Biochemist: The site centres on an aspartate in an acidic helix of the target, a TY-Chap central domain-containing protein from Myxococcota.
The target sequence is MTLFDDGREANIKSTIAMVEDVLHELGHEVAASRSEPSDGEQRAWQVEHGSATVRIGMGERGGVSNLRVVSTVMTLDPSAEVVALLRRLLELNRTTLRSAAFALEGDYVQIVAERPTLDLDRSEVLDLIRRIEKYADDLDDELVAQFGGKLGRI
The starting minibinder is MSAYEQALAIAKEALRLAEEGKLDEEDKERLGERAEKLYNETGIGSLLRLKELVEMNNISAIKAFVAKFKRKVERAQ

Structure prediction before any mutation:
């Protein structure tokens, strides 16, 4: 085992411990929050906050470990006023979201934030997760009411 | 009573029962049906999510619903 492998493993273990400590502070049951990793993730969690389902994933991309937090706010369907919705999402990215952005994955409208885990501290992990929870929970009903679609990941 | 005031009442009752350890299957069905009926009347999509969380007895997520609906009630005033 090389010195670089030791440092990388320590960073991964430290980040997992930080995430789980933050989830416990936020009132989630940590064991129940653990989820099967997917799509190149090494660890994953899923929690519920109000109407929002939030997925936290940790994985490497290009040799860099990242923590990614995602919440699907709504699913597009034929009822959706897509052009008007997309304009509004871009406006919210500019005016309202801080260190996070609306994005699409197929028909899923998501709020996404991602951080490298190097030098990531506990308060930053707390802020990242809490922010996505709040944005998704605050905005989901309003967007569906105004533009159609279905709330959450369908 | 406004739509969000009605939603808040459902969430508060669910939270109270869950925190007391008294949210049994009969109460889950009753509160879930109230949430679904209100969804059908108002189009507030998160009420279907509340029904799911009540069925799961997820206390922390139900607490967040109470806070969400309180904020919605305050903004409507």
């Amino acid at each position: 085992m090389t010195l670089f492998d030791d440092g990388r493993e320590a960073n991964i273990k430290s980040t997992i411990a930080m995430v789980e400590d933050v989830l416990h502070e936020l009132g989630h049951e940590v064991a129940a929050s653990r989820s099967e990793p997917s799509d190149g993730e090494q660890r994953a969690w899923q929690v519920e906050h109000g109407s929002a389902t939030v997925r936290i994933g940790m994985g490497e991309r290009g040799g860099v470990s990242n923590l990614r937090v995602v919440s699907t706010v709504m699913t597009l369907d034929p009822s959706a006023e897509v052009v008007a919705l997309l304009r509004r999402l871009l406006e919210l990215n500019r005016t309202t979201l801080r260190s996070a952005a609306f994005a699409l994955e197929g028909d899923y409208v998501q709020i996404v934030a991602e951080r490298p885990t190097l030098d990531l501290d506990r308060s930053e992990v707390l802020d990242l997760i809490r922010r996505i929870e709040k944005y998704a929970d605050d905005l989901d009903d309003e967007l569906v009411a105004q533009f159609g679609g279905k709330l959450g990941r369908i | 009573m406004s739509a969000y005031e009605q939603a808040l009442a459902i969430a508060k009752e669910a939270l109270r029962l869950a925190e007391e350890g008294k949210l049994d299957e009969e109460d889950k069905e009753r509160l879930g049906e109230r949430a679904e009926k209100l969804y059908n009347e108002t189009g507030i999509g998160s009420l279907l999510r509340l029904k799911e969380l009540v069925e799961m007895n997820n206390i922390s997520a139900i607490k967040a619903f109470v806070a969400k609906f309180k904020r919605k009630v305050e903004r409507a005033q």
How do they meet?

Structural biologist: That aspartate is Asp141. The binder's third and fourth helices meet its helix and the target's strand and loop from Glu48 to Thr53. All structures and outcomes here are computed, and only experiments could confirm them. The starting design is our first reference.

Biochemist: Is Y4K+A61Y neutral for binding?

Structural biologist: No, it's predicted to be highly detrimental. Binder Tyr4 only grazes Asp141, while Ala61 rests against target Glu48. The mutant has no reliable pose, and either mutation could be responsible.

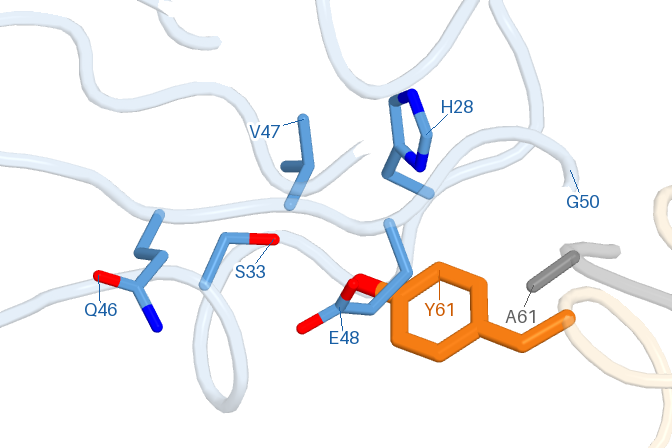
A61Y near target Glu48 and Gly50, with the old side chain gray, the new one orange and target residues blue. In every panel, a dashed line is a polar contact in that particular model; the discussion ignores those that don't recur across predictions.

Biochemist: Does K68L make a better binder?

Structural biologist: No, a far worse one in prediction, with no dependable pose. Binder Lys68 hydrogen-bonds to target Ser51 and forms salt bridges with Asp137, Asp140 and Asp141. Leucine presumably leaves that acidic cluster without its positive partner.

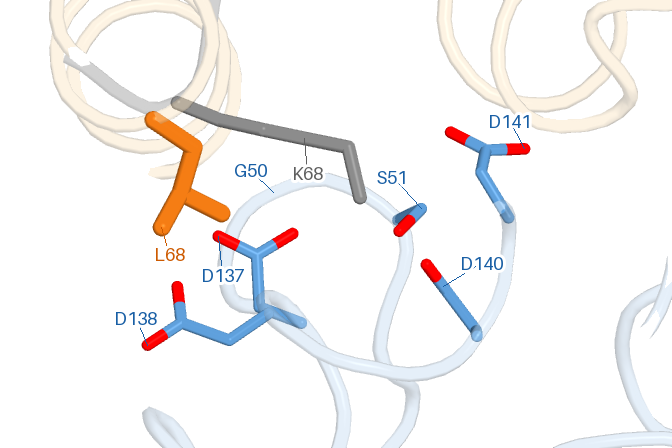
K68L overlaid on the reference pose, near target Asp137, Asp140 and Asp141.

Biochemist: How would the binder fare with R49D+R75A?

Structural biologist: Likely far worse than the reference. Binder Arg49 pairs with target Glu48, and Arg75 with Glu142. Both salt bridges are removed, and aspartate may repel Glu48. No convincing pose emerges.

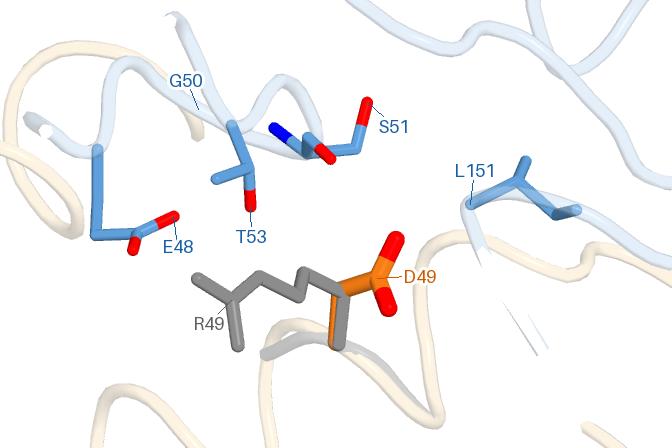
R49D overlaid on the reference pose, near target Glu48 and Thr53.

Biochemist: Is G45P+F65V a neutral change?

Structural biologist: Yes, about neutral in the models, so the reference stays. Binder Pro45 loses glycine's backbone hydrogen bond to Asp141 but packs against Asp141, Val144 and Leu151. Val65 keeps phenylalanine's contact with target Gly50 but not Ser51, which binder Ser46 now hydrogen-bonds. Gains and losses may cancel.

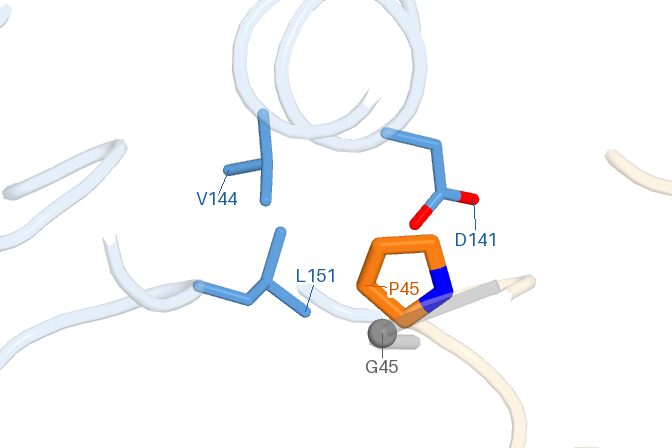
G45P beside target Asp141, Val144 and Leu151.

Biochemist: Does S46D+R71A improve binding?

Structural biologist: No, predicted binding is much worse, without a trustworthy pose. Binder Ser46 hydrogen-bonds to Asp141 through backbone and side chain, and Arg71 pairs with target Asp137 and Asp138. Adding negative charge while removing positive charge probably suits this acidic helix poorly.

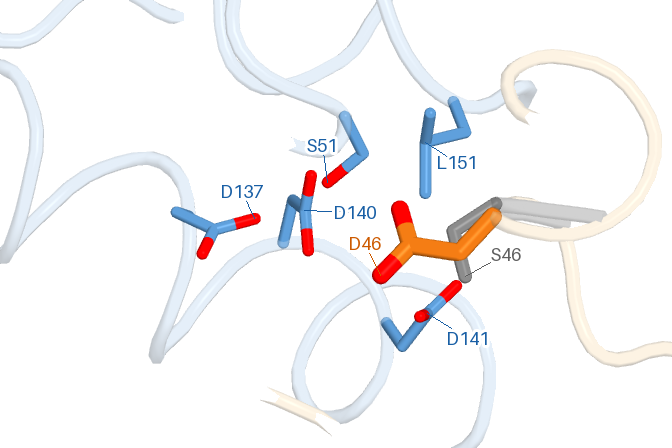
S46D overlaid on the reference pose, near target Asp140 and Asp141.

Biochemist: Were the binder to carry G45I, how would it do?

Structural biologist: Likely far worse, and its pose is uncertain. Gly45 brings the binder's backbone right up to Asp141. Proline's compact ring is tolerated alongside F65V, but branched isoleucine may crowd that approach.

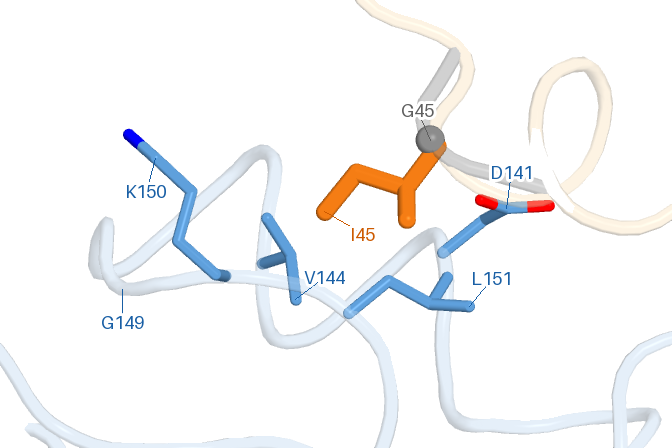
G45I overlaid on the reference pose, near target Asp141, Val144 and Leu151.

Biochemist: Is S46Y neutral?

Structural biologist: No, it's computed to be very harmful, leaving no credible pose. Tyrosine keeps a hydroxyl, but probably holds it too far out to replace serine's short hydrogen bond to Asp141.

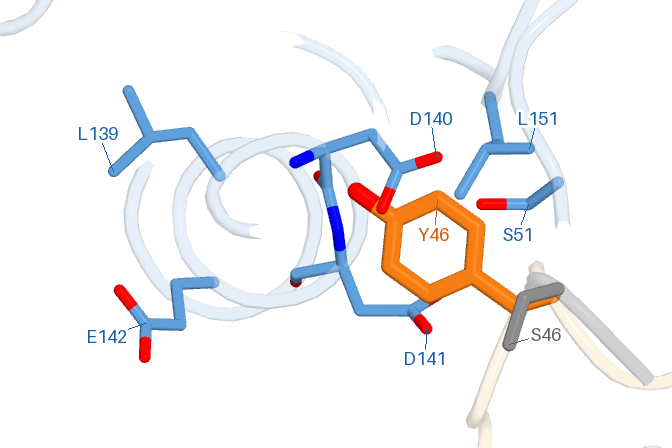
S46Y overlaid on the reference pose, near target Ser51 and Asp141.

Biochemist: Does A61H make it a better binder?

Structural biologist: Yes, a far better one by prediction, and it becomes the reference. Binder His61 keeps alanine's packing against target Glu48 and adds a hydrogen bond to it. The pose shifts: binder Ala64 and Lys68 settle against Gly50, and Lys68 against Ser51, while Arg49 loses Glu48, Ser51 and Thr53. The gain may reflect both the new bond and the repositioning.

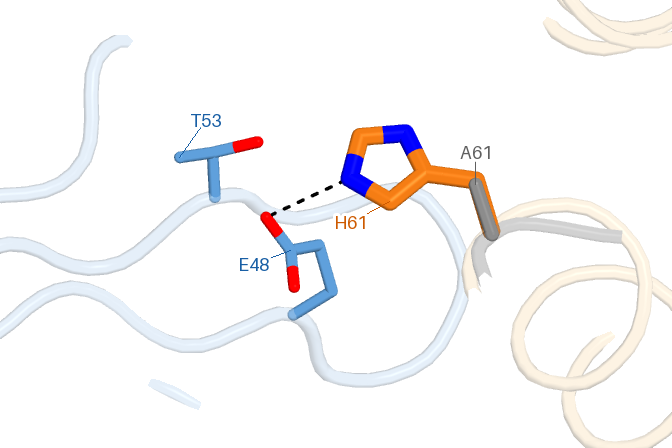
A61H near target Glu48 and Thr53, with the old binder laid onto the new pose.

Biochemist: How would F65L compare?

Structural biologist: Likely better than the reference, so it's carried forward. Binder Phe65 touches target Gly50 and Ser51, whereas leucine touches only Ser51. It may fit the loop more comfortably, though the contacts alone don't explain the gain.

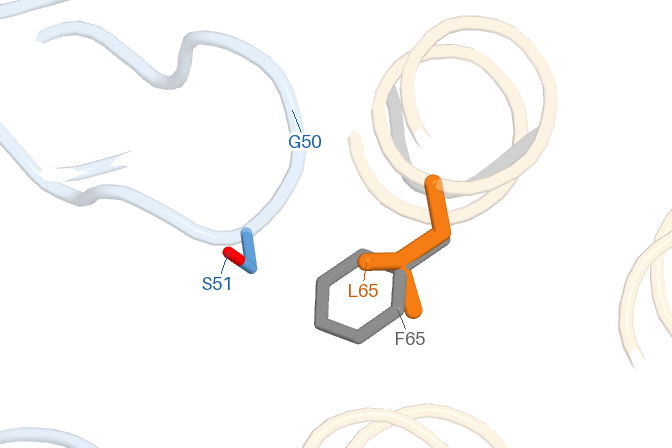
F65L beside target Gly50 and Ser51.

Biochemist: Is R49K+A64Q neutral for binding?

Structural biologist: No, it's predicted to be beneficial, and both mutations join the reference. Binder Arg49 now hydrogen-bonds to the target's Leu151 backbone; lysine instead pairs with Glu48 and bonds to the Ser51 backbone. Where Ala64 touches just Gly50, glutamine lies along Glu48, His49 and Gly50 and hydrogen-bonds to the Gly50 backbone. Either or both could supply the gain.

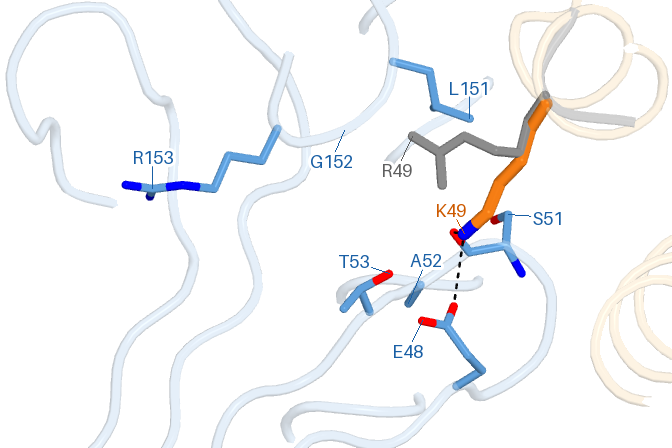
R49K near target Glu48, Ser51 and Leu151.

Biochemist: Does I59K help?

Structural biologist: No, modelled binding is about the same, and the reference stands. Neither isoleucine nor lysine at this fourth-helix position keeps a lasting target contact, so the added charge apparently finds no partner.

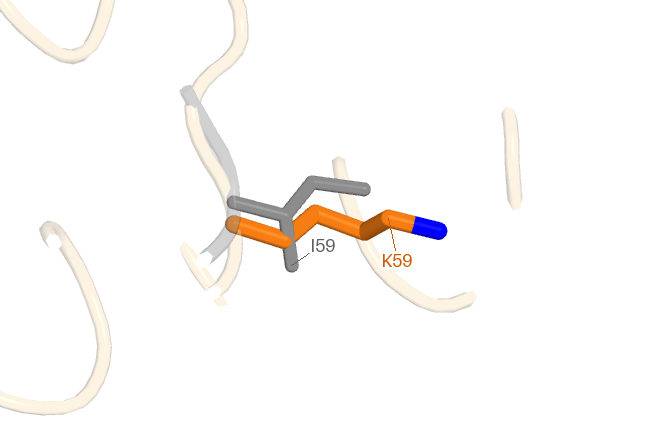
I59K, with no target residue close enough to draw.

Biochemist: How would the binder fare with S46R+R71F?

Structural biologist: Likely far worse, with no reliable pose. The mutant gives up Ser46's hydroxyl at Asp141 and Arg71's salt bridge to Asp137. Arginine at 46 complements the target's charge but may be too bulky; the effects can't be separated.

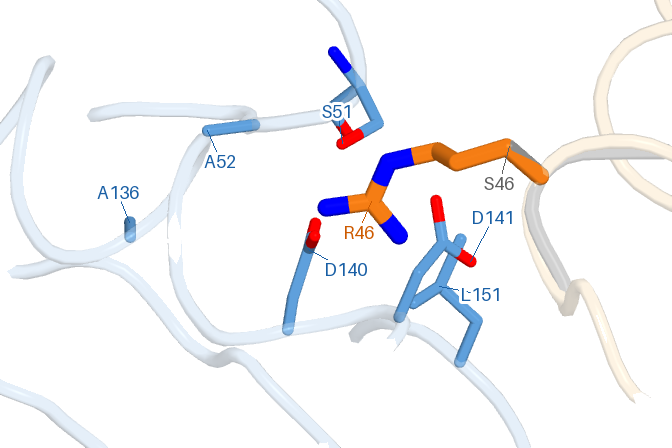
S46R overlaid on the reference pose, near target Asp140 and Asp141.

Biochemist: Is G43K+R71S a neutral change?

Structural biologist: No, it's expected to be detrimental. Gly43, in a binder loop, only brushes the acidic helix, and lysine there packs against target Ala145. Ser71 loses arginine's salt bridge to Asp137. That loss could outweigh the new packing, though replacing a loop glycine may also cost something.

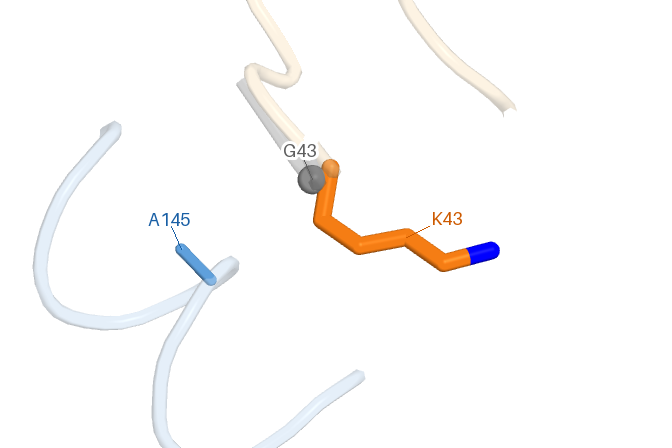
G43K beside target Ala145.

Biochemist: Does L65M make a better binder?

Structural biologist: No, a worse one in the predictions. Both side chains rest on target Ser51, so the contacts don't explain it. Flexible methionine may pay more to hold still.

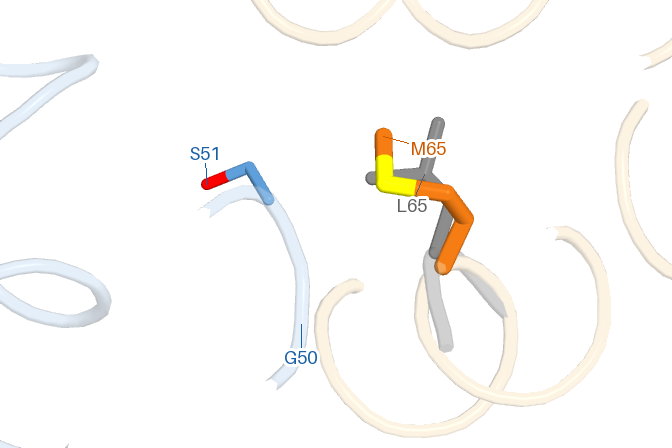
L65M beside target Gly50 and Ser51.

Biochemist: Were it to carry L65Y+R71P, how would it do?

Structural biologist: Likely far worse, with no dependable pose. Tyrosine puts a large ring where leucine meets Ser51. Proline removes the salt bridge to Asp137 and may distort the binder's fourth helix. Either could be the cause.

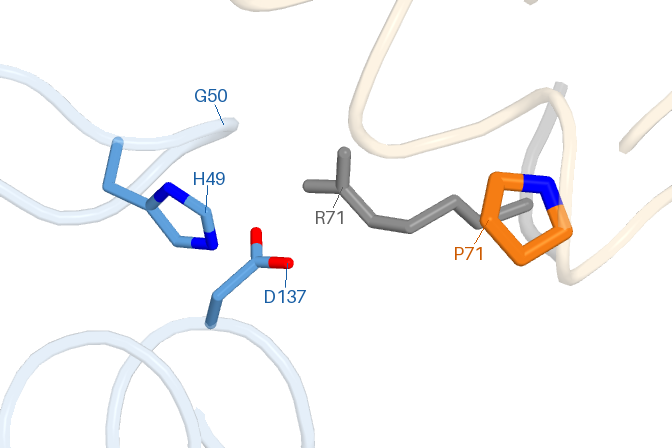
R71P overlaid on the reference pose, near target Gly50 and Asp137.

Biochemist: Is K49H+Q64F neutral?

Structural biologist: No, it's predicted to be very damaging, and the pose becomes uncertain. Shorter, mostly uncharged histidine is unlikely to reproduce Lys49's salt bridge to Glu48, and phenylalanine's ring can't replace Gln64's hydrogen bond to Gly50.

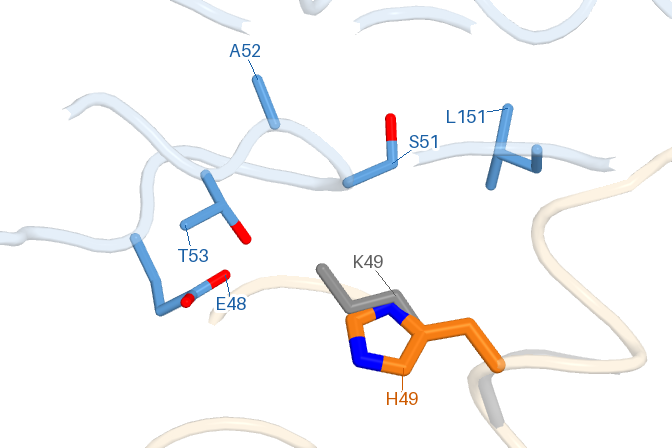
K49H overlaid on the reference pose, near target Glu48 and Ser51.

Biochemist: Does K72R improve binding?

Structural biologist: No, predicted binding is about the same, so lysine stays. Both pair with target Glu142 and hydrogen-bond to the Asp138 backbone. Arginine also reaches the Asp137 backbone, without evident benefit.

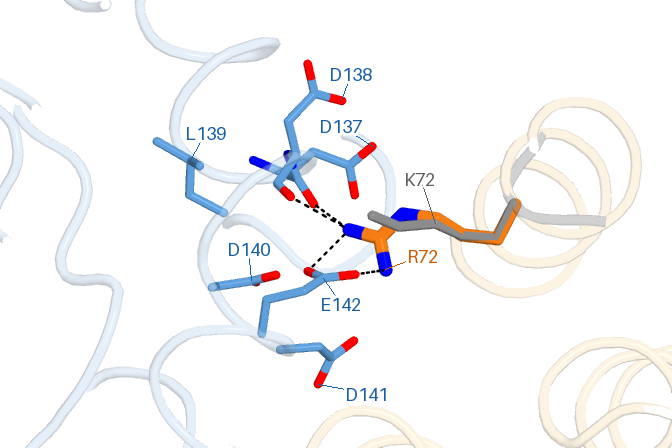
K72R near target Asp137, Asp138 and Glu142.

Biochemist: Which design is best overall?

Structural biologist: The one carrying R49K+A61H+A64Q+F65L, predicted to bind far better than the start, with a confidently modelled interface.
Its sequence is MSAYEQALAIAKEALRLAEEGKLDEEDKERLGERAEKLYNETGIGSLLKLKELVEMNNISHIKQLVAKFKRKVERAQ

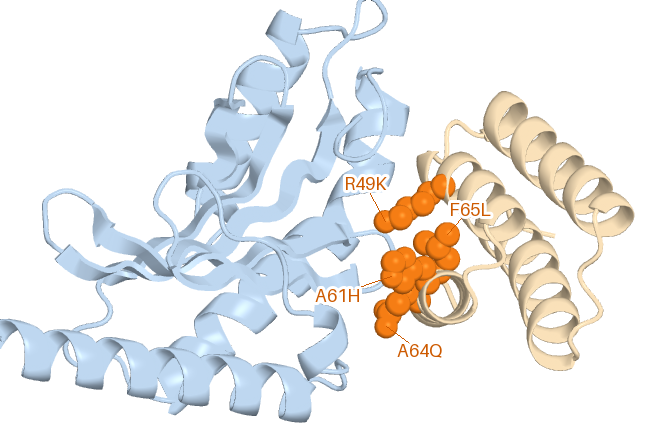
The final complex, with the target pale blue, the binder pale orange and side chains that differ from the start as orange spheres.

Biochemist: What does this target want from a binder?

Structural biologist: Along its acidic helix, the predictions favor positive side chains: binder Lys68 among Asp137, Asp140 and Asp141, Arg71 at Asp137, and lysine or arginine at 72 by Glu142. They favor small residues against Asp141, with Gly45 and Ser46 supplying hydrogen bonds.

At the target's strand and loop, they favor His61 against Glu48, although its hydrogen bond doesn't persist in the final model, and Leu65 against Ser51. Lys49 and Gln64, assessed only together, add polar contacts to Glu48 and the loop backbone.

They disfavor isoleucine at 45, tyrosine at 46, methionine at 65 and leucine at 68. Adding acidic residues at the interface or replacing Arg71 also looks unwise, though that evidence comes only from paired mutations.